Researcher: How does a binder hold a surface that is greasy in the middle and charged at its edges? The site is on the RNA polymerase alpha subunit C-terminal domain-containing protein from the Rhizobium/Agrobacterium group. Its helices offer valine, alanine, methionine and leucine, with arginine, aspartate and glutamine close by. A binder has to fill the oily part without leaving charges unanswered. Here are the sequences, with residues numbered sequentially along each chain.

Target: MCALNDRPNDRIEFSSLPPRLISVLSRQGISDLSVLAAMDDRQILLLDNIGHDYLQLIKAELARGRGKSVRKQ

Starting nanobody, the first template: QVQLVESGGGLVQAGDSLRVSCAGSGFSFGFYNVGWFRQAPGKEREFVASIHIIDIINYADSVRGRFTISRDNAESMMYLQMNSLKPEDTAVYYCAASKFYKPGPPRPERVNYWGQGTQVTVSS

Predicted structure:
């Protein structure tokens, strides 16, 4: 399916995030990756039940949608 | 320790402008969805305007184009500029803060902290 943009406002239930993390985000009203993409790390860490491990999973998922799968280094 | 205190209410004539303010303490507005609700006598508290943590702004249809919400996160202040006031805008205005991050207008049930309110009265 050829979308105009790969994943604008992508629903988190269709992401690669673990089900527990999806549940934690949904309980706080976060249902789209675009909301997370607009937050900085400090804002994400202030979400209830979100620590550094979950932050890294979120950042990895946001980076996956940018069309680049391999990091130099 | 979160406290919200409104100020700036008063009695004005229809067509006038008024600015109400909300001072926050014990938190930064940049980490909450913040907004204004109002309650007229004998009515349910209703949504007026909000600013989401990611800066999405929403207005109730009844105030869109007349009211402007803004915030200053560095000073923990939020404002509601009310222009072209009508008698039906008469209400106690409450500031609100919420950690429920759905982008649409917040529901009162999702508000974590309320201010004590400031009375706005618009005479005809």
């Amino acid at each position: 399916m050829c979308a105009l943009n790969d994943r604008p406002n992508d629903r988190i239930e269709f992401s690669s995030l673990p089900p527990r993390l999806i549940s934690v985000l949904s309980r706080q009203g976060i249902s789209d990756l675009s909301v997370l993409a607009a937050m900085d790390d400090r804002q994400i860490l202030l979400l209830d039940n979100i620590g550094h491990d979950y932050l890294q999973l979120i950042k990895a998922e946001l980076a996956r949608g940018r069309g680049k799968s391999v990091r130099k280094q | 320790q979160v406290q919200l205190v409104e100020s700036g209410g008063g009695l004005v004539q229809a067509g006038d402008s008024l600015r109400v303010s909300c001072a926050g303490s014990g938190f930064s507005f940049g980490f909450y969805n913040v907004g204004w609700f109002r309650q007229a006598p004998g009515k349910e508290r209703e949504f007026v305007a909000s600013i989401h943590i990611i800066d999405i702004i929403n207005y109730a249809d009844s105030v869109r184009g007349r009211f402007t919400i803004s915030r200053d996160n560095a000073e923990s202040m939020m404002y509601l500029q009310m222009n072209s006031l009508k008698p039906e805008d008469t209400a106690v205005y409450y500031c609100a803060a919420s950690k429920f991050y759905k982008p649409g207008p917040p529901r009162p049930e999702r508000v974590n902290y309320w201010g004590q309110g400031t009375q706005v009265t618009v005479s005809s």

Modeller: Every structure here, and every verdict on binding, comes from computation; nothing has been measured. In the starting model, CDR1 of the binder lies near the target's Gln43 and Leu46, CDR2 near Val35, Ala38 and Met39, and CDR3 runs from Val35 past Gln28 and Gly29 to Asp48.

Researcher: Trial 1 is in CDR2. Give a verdict on methionine in place of Ile54: tighter, looser, or the same predicted binding?

Modeller: Looser, by prediction, so the template stays. Ile54 packs against the target's Val35 and Ala38, while the model finds no dependable placement for Met54. Methionine is longer and more flexible, which may suit this spot poorly.

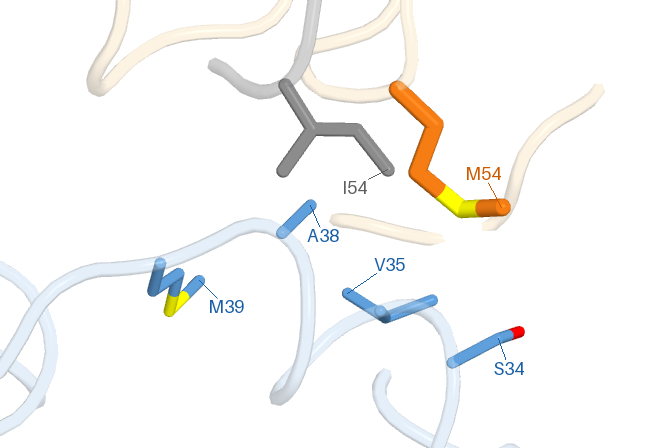
Methionine in place of Ile54, with the old side chain in gray, the new one in orange and target residues Ser34, Val35, Ala38 and Met39 in blue. Throughout, dashed lines are the polar contacts of just the one model drawn; a bond that most other predictions lack is treated as absent in the text.

Researcher: Trial 2 moves to CDR3. Threonine in place of Lys99: good idea or bad idea for binding?

Modeller: Bad idea; predicted binding drops sharply, and the template is kept. Lys99 forms a salt bridge with the target's Asp48. Threonine carries no charge to replace it, and its position is not modelled with confidence. The lost charge pairing is the likely reason.

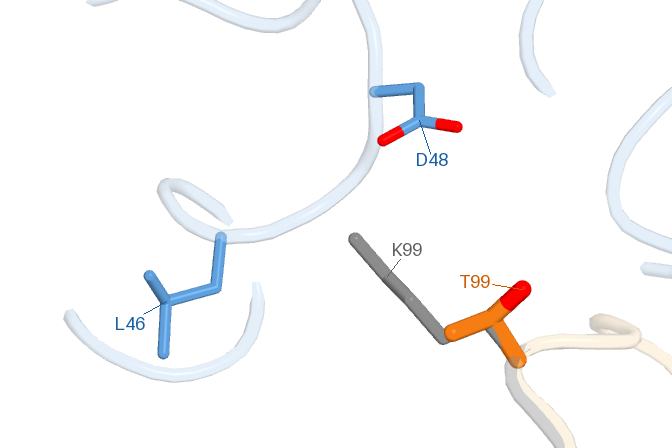
Threonine in place of Lys99, laid onto the earlier design's pose, with target residues Leu46 and Asp48.

Researcher: Trial 3 pairs two replacements: aspartate in place of Gly30 in CDR1, and leucine in place of Pro103 in CDR3. Do they compromise recognition of the target?

Modeller: No, predicted recognition improves, and the pair becomes the new template. Gly30 offers only a backbone hydrogen bond to the target's Gln43. Asp30 keeps that bond and adds a salt bridge with Arg42. Leu103 packs on Val35, as Pro103 does. The new charge pair is a plausible source of the gain, but the two replacements arrive together, so neither can be credited alone.

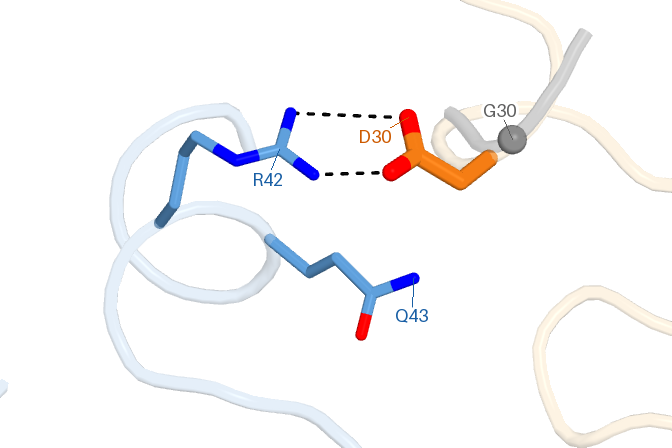
Aspartate in place of Gly30, with target residues Arg42 and Gln43.

Researcher: Trial 4 puts valine in place of Tyr101, in the middle of CDR3. Tighter, looser, or the same?

Modeller: Much looser, the model predicts; the template does not change. Tyr101 packs on the target's Gln28, Ile30 and Leu47, and its backbone hydrogen-bonds with the backbone of Gln28. No trustworthy position emerges for Val101. Valine is much smaller and has no ring, so it probably cannot cover the same surface.

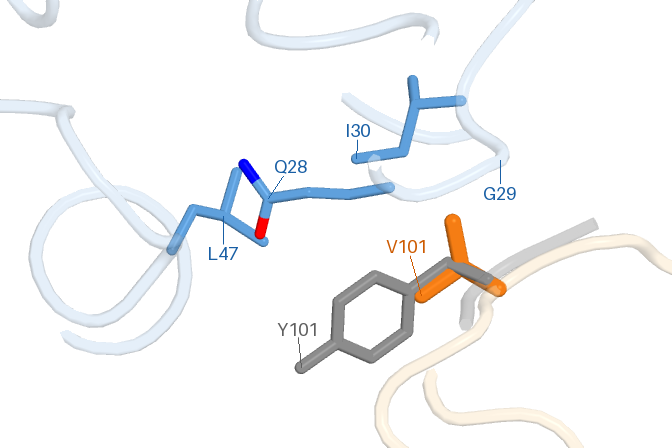
Valine in place of Tyr101, laid onto the earlier design's pose, with target residues Gln28, Gly29, Ile30 and Leu47.

Researcher: Trial 5 returns to CDR1, with glutamate in place of Phe31. Good idea or bad idea?

Modeller: Bad idea; binding is predicted to weaken, and the template stands. Phe31 packs on the target's Gln43 and Leu46, whereas Glu31 keeps only the contact with Leu46. A charged side chain against a leucine is a poor exchange for an oily one, which may explain the loss.

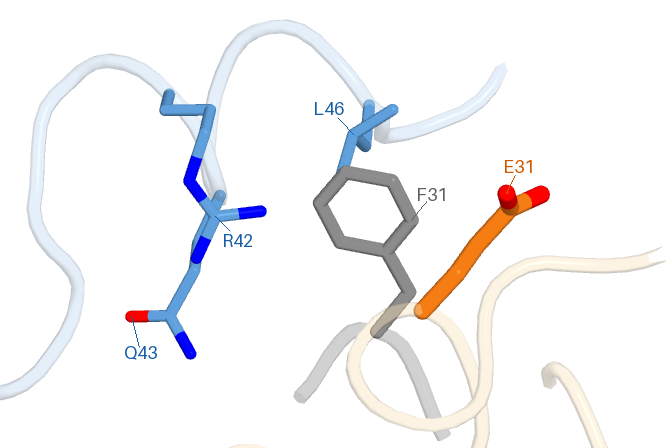
Glutamate in place of Phe31, with target residues Arg42, Gln43 and Leu46.

Researcher: Trial 6 makes two CDR3 replacements at once: phenylalanine in place of Tyr101 and phenylalanine in place of Leu103. Is recognition compromised?

Modeller: Yes, badly, according to the prediction, and the template remains. Tyr101 has its contacts with Gln28, Ile30 and Leu47, and Leu103 rests on Val35; neither phenylalanine is placed reliably. At 101 the ring stays and only the hydroxyl goes, while at 103 the side chain grows. Either could be at fault, and this trial cannot separate them.

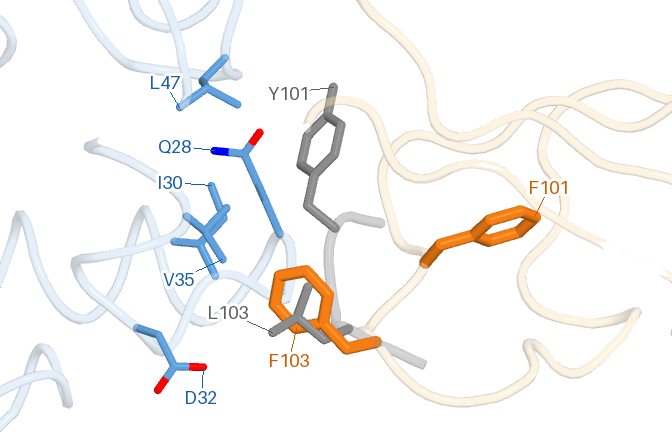
Phenylalanine in place of Tyr101 and of Leu103, laid onto the earlier design's pose, with target residues Gln28, Ile30, Asp32, Val35 and Leu47.

Researcher: Trial 7 tests leucine in place of Ile54. What is the verdict: tighter, looser, or the same?

Modeller: Looser, in the model's judgement, so Ile54 stays in the template. Isoleucine touches both Val35 and Ala38 of the target; Leu54 keeps only Ala38. The two side chains are equally oily, so shape is the likelier issue: leucine branches farther from the backbone.

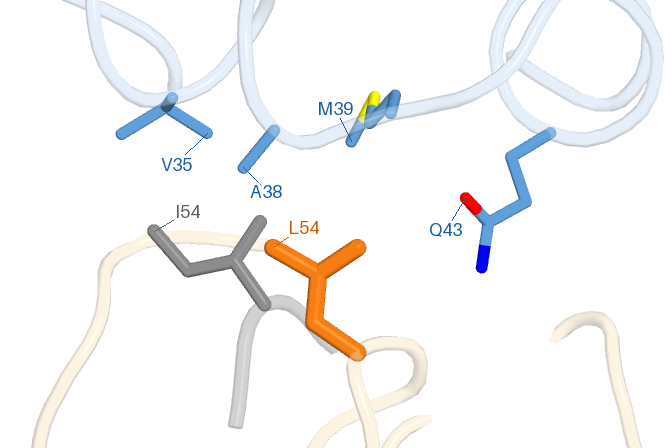
Leucine in place of Ile54, with target residues Val35, Ala38, Met39 and Gln43.

Researcher: Trial 8 has methionine in place of Phe31. Good idea or bad idea for binding?

Modeller: Good idea; predicted affinity rises, and Met31 enters the template. The contacts don't explain why. Methionine packs on Gln43 and Leu46 just as phenylalanine does, and Lys102 of the binder even loses its packing on the target's Gly29.

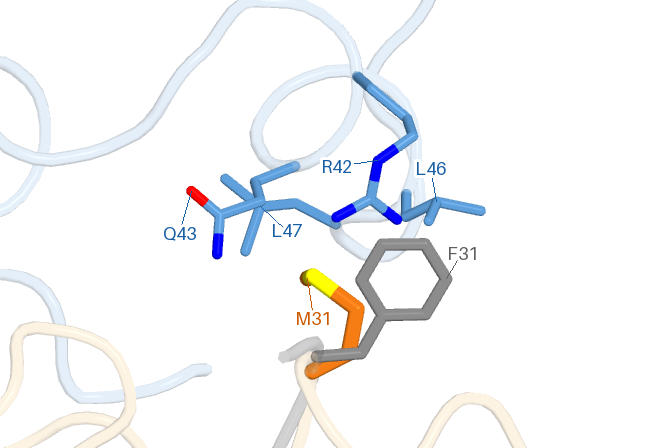
Methionine in place of Phe31, with target residues Arg42, Gln43, Leu46 and Leu47.

Researcher: Trial 9 combines asparagine in place of Met31 with valine in place of Leu103. Does the pair compromise recognition?

Modeller: Yes, recognition is predicted to suffer heavily, and the template is unchanged. Met31 covers Gln43 and Leu46, and Leu103 covers Val35, but both newcomers lack a confident position. Asparagine is polar and valine is shorter than leucine, so each may give up oily contact. Their shares of the loss are unknown.

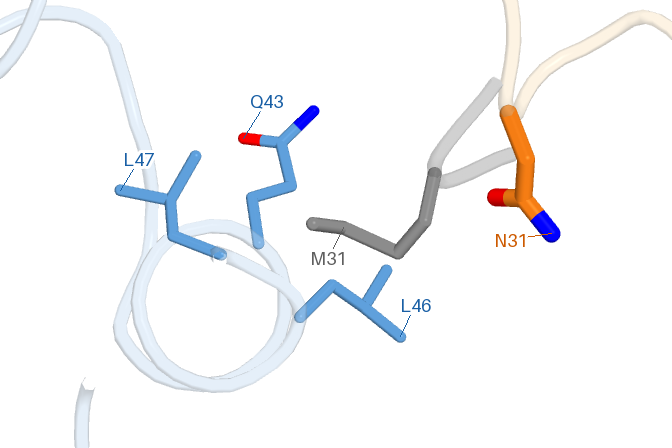
Asparagine in place of Met31, with target residues Gln43, Leu46 and Leu47.

Researcher: Trial 10 joins arginine in place of Met31 to leucine in place of Phe100, in CDR3. Tighter, looser, or the same?

Modeller: Much looser, by computation, and the template holds. Phe100 packs on the target's Gln28 and Gly29, and Met31 on Gln43 and Leu46. The model settles neither replacement. Arginine brings a positive charge close to the target's own Arg42, and leucine removes an aromatic ring; either might contribute.

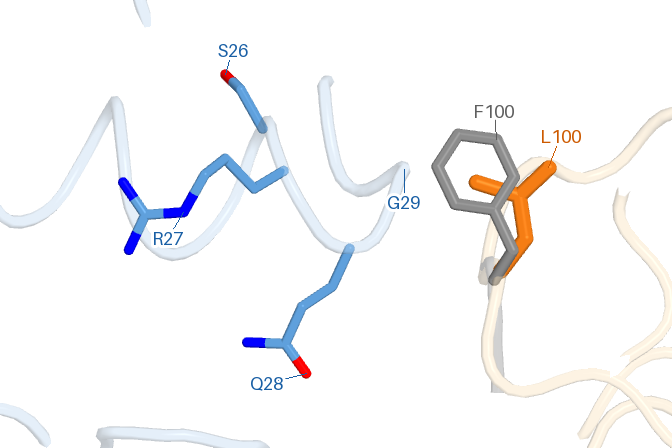
Leucine in place of Phe100, laid onto the earlier design's pose, with target residues Ser26, Arg27, Gln28 and Gly29.

Researcher: Trial 11 is histidine in place of Lys102, also in CDR3. Good idea or bad idea?

Modeller: Neither, really; predicted binding holds steady, and the template keeps lysine. The contact at 102 is a hydrogen bond between the binder's backbone and the backbone of the target's Gly29, and it is present with either residue. That probably makes the side chain's identity less important.

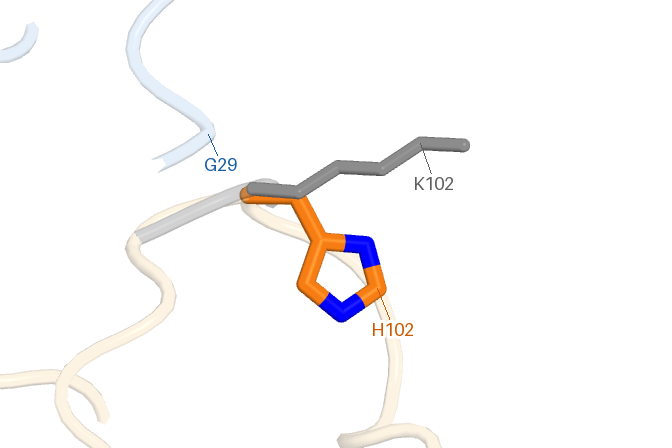
Histidine in place of Lys102, with target residue Gly29.

Researcher: Trial 12 sets phenylalanine in place of Met31 alongside arginine in place of Tyr101. Is recognition of the target compromised?

Modeller: Yes, severely, the prediction says, and the template stays put. Neither new side chain has a reliable placement, so the contacts of Met31 and Tyr101 cannot be counted on. Trial 8 already favors methionine over phenylalanine at 31. Arginine at 101 would set a charge beside Ile30 and Leu47, a likely further cost, though this trial does not isolate it.

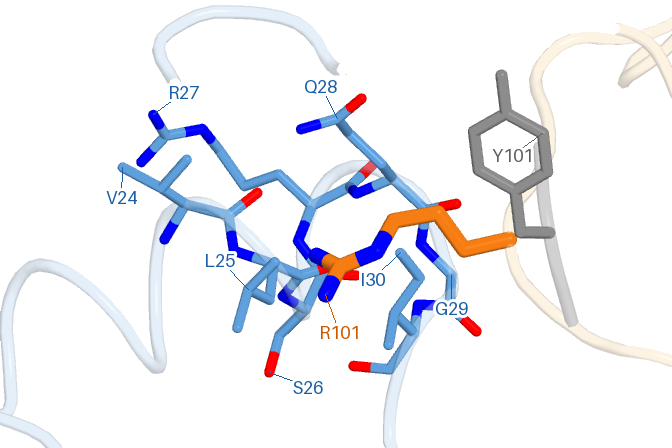
Arginine in place of Tyr101, laid onto the earlier design's pose, with target residues Val24, Leu25, Ser26, Arg27, Gln28, Gly29 and Ile30.

Researcher: Trial 13 trims CDR2, with valine in place of Ile53. What is the verdict?

Modeller: The same, as far as the prediction can tell, so isoleucine remains in the template. Ile53 packs on the target's Met39. Val53 makes only faint contact with Met39 and Gln43, but the binder's Tyr101 now packs on Met39 as well, which may offset the loss.

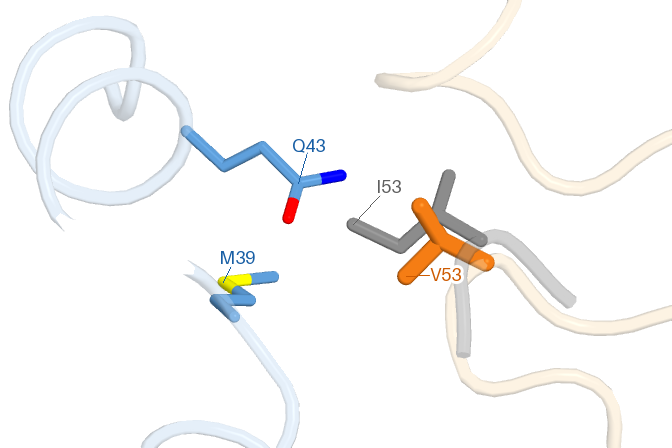
Valine in place of Ile53, with target residues Met39 and Gln43.

Researcher: Trial 14 pairs phenylalanine in place of Met31 with serine in place of Phe100. Good idea or bad idea for binding?

Modeller: Bad idea; a large drop is predicted, and the template survives. Neither residue is positioned with confidence. Serine is small and polar, so it probably cannot replace the packing of Phe100 on Gln28 and Gly29. Still, the change at 31 comes with it, and the blame is shared.

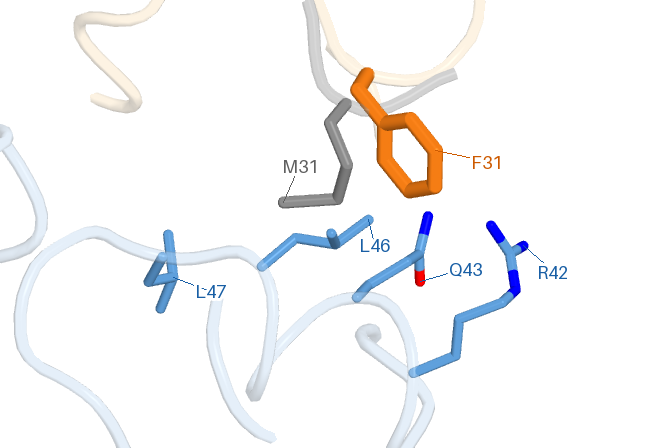
Phenylalanine in place of Met31, with target residues Arg42, Gln43, Leu46 and Leu47.

Researcher: Trial 15 changes two neighbors: leucine in place of Phe100 and phenylalanine in place of Tyr101. Does that compromise recognition?

Modeller: Yes, strongly, in the model's view; the template is retained. Phe100 and Tyr101 together cover Gln28, Gly29, Ile30 and Leu47 of the target, and neither substitute gets a confident pose. One replacement loses a ring and the other a hydroxyl, but which matters more is not resolved.

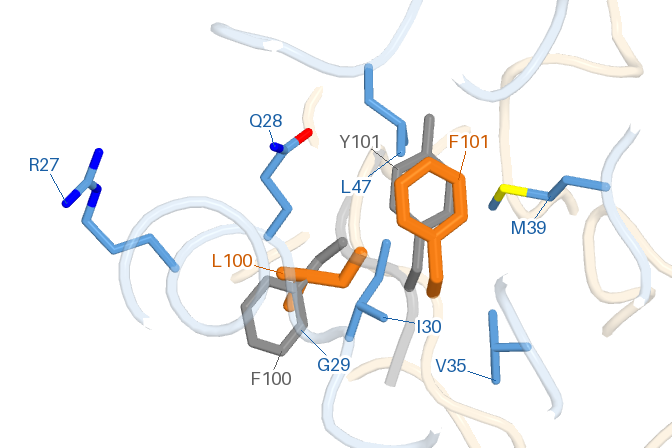
Leucine in place of Phe100 and phenylalanine in place of Tyr101, laid onto the earlier design's pose, with target residues Arg27, Gln28, Gly29, Ile30, Val35, Met39 and Leu47.

Researcher: Trial 16 comes back to CDR2, with threonine in place of Ile54. Tighter, looser, or the same?

Modeller: Tighter, by prediction, and Thr54 joins the template. It keeps the packing on Val35 and Ala38, and the binder's His52 now packs on Val35 too. Threonine is smaller than isoleucine but also branches next to the backbone, unlike leucine and methionine. A compact side chain of that shape seems to suit this spot.

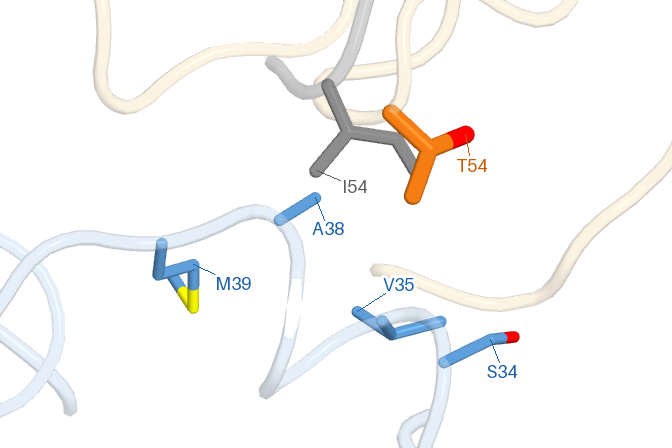
Threonine in place of Ile54, with target residues Ser34, Val35, Ala38 and Met39.

Researcher: Trial 17 tests phenylalanine in place of Met31 by itself. Good idea or bad idea?

Modeller: Bad idea; binding is predicted to fall a long way, and Met31 stays in the template. In this template Met31 reaches Leu47 as well as Gln43 and Leu46, and phenylalanine loses Leu47. Methionine's flexibility may help it touch all three.

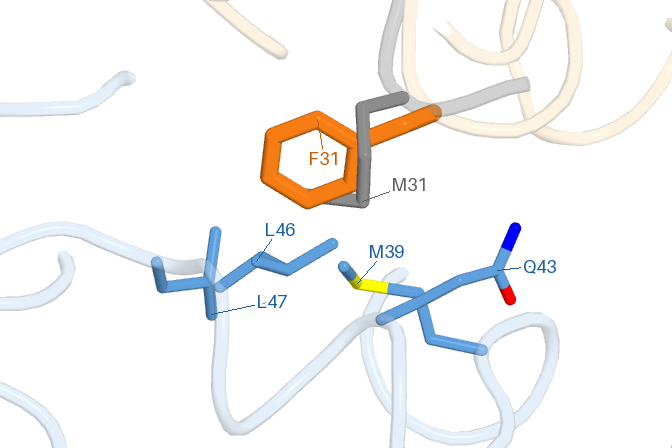
Phenylalanine in place of Met31, with target residues Met39, Gln43, Leu46 and Leu47.

Researcher: Trial 18 is tyrosine in place of Phe100. Is recognition compromised?

Modeller: No, predicted recognition is unaffected, and the template keeps phenylalanine. Tyr100 packs on Gln28 and Gly29 just as Phe100 does. The ring is preserved, and the added hydroxyl appears to bring neither gain nor harm.

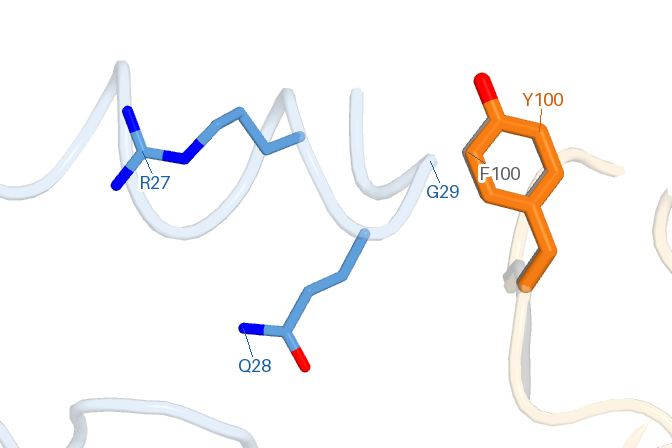
Tyrosine in place of Phe100, with target residues Arg27, Gln28 and Gly29.

Researcher: Which design comes out on top?

Modeller: The template from trial 16, with Asp30, Met31, Thr54 and Leu103. It is predicted to bind far better than the starting nanobody, and its modelled interface is confident.

Final design: QVQLVESGGGLVQAGDSLRVSCAGSGFSFDMYNVGWFRQAPGKEREFVASIHITDIINYADSVRGRFTISRDNAESMMYLQMNSLKPEDTAVYYCAASKFYKLGPPRPERVNYWGQGTQVTVSS

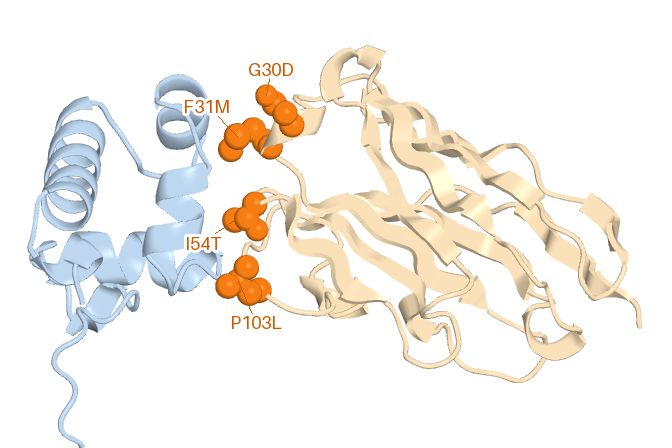
The whole final complex, with the target in pale blue, the binder in pale orange and the side chains that differ from the start as orange spheres.

Researcher: So what does this target want from a binder?

Modeller: The predictions favor charge at the edges and well-fitted oily contact between them. Position 99 wants a positive side chain for the target's Asp48; uncharged threonine is costly there. Position 30 appears to suit aspartate, facing Arg42, although that gain is shared with Leu103.

Position 31 wants methionine over Gln43, Leu46 and Leu47. Phenylalanine is predicted to be weaker, and so is glutamate, which was tried against phenylalanine; asparagine and arginine fail only in company. Position 54 wants something compact and branched near the backbone, threonine ahead of isoleucine, rather than leucine or methionine.

Position 101 is best left as tyrosine: valine alone is very damaging, and phenylalanine and arginine appear only in losing pairs. Position 100 accepts phenylalanine or tyrosine, so an aromatic ring looks useful, though leucine and serine were never tested alone. Leucine serves at 103, but the evidence against valine and phenylalanine there is equally entangled.

Positions 53 and 102 are more forgiving: valine matches isoleucine at 53, and histidine matches lysine at 102, where the backbone makes the bond. What to avoid, then, is dropping the charge at 99, shrinking Tyr101, or putting long, flexible side chains at 54.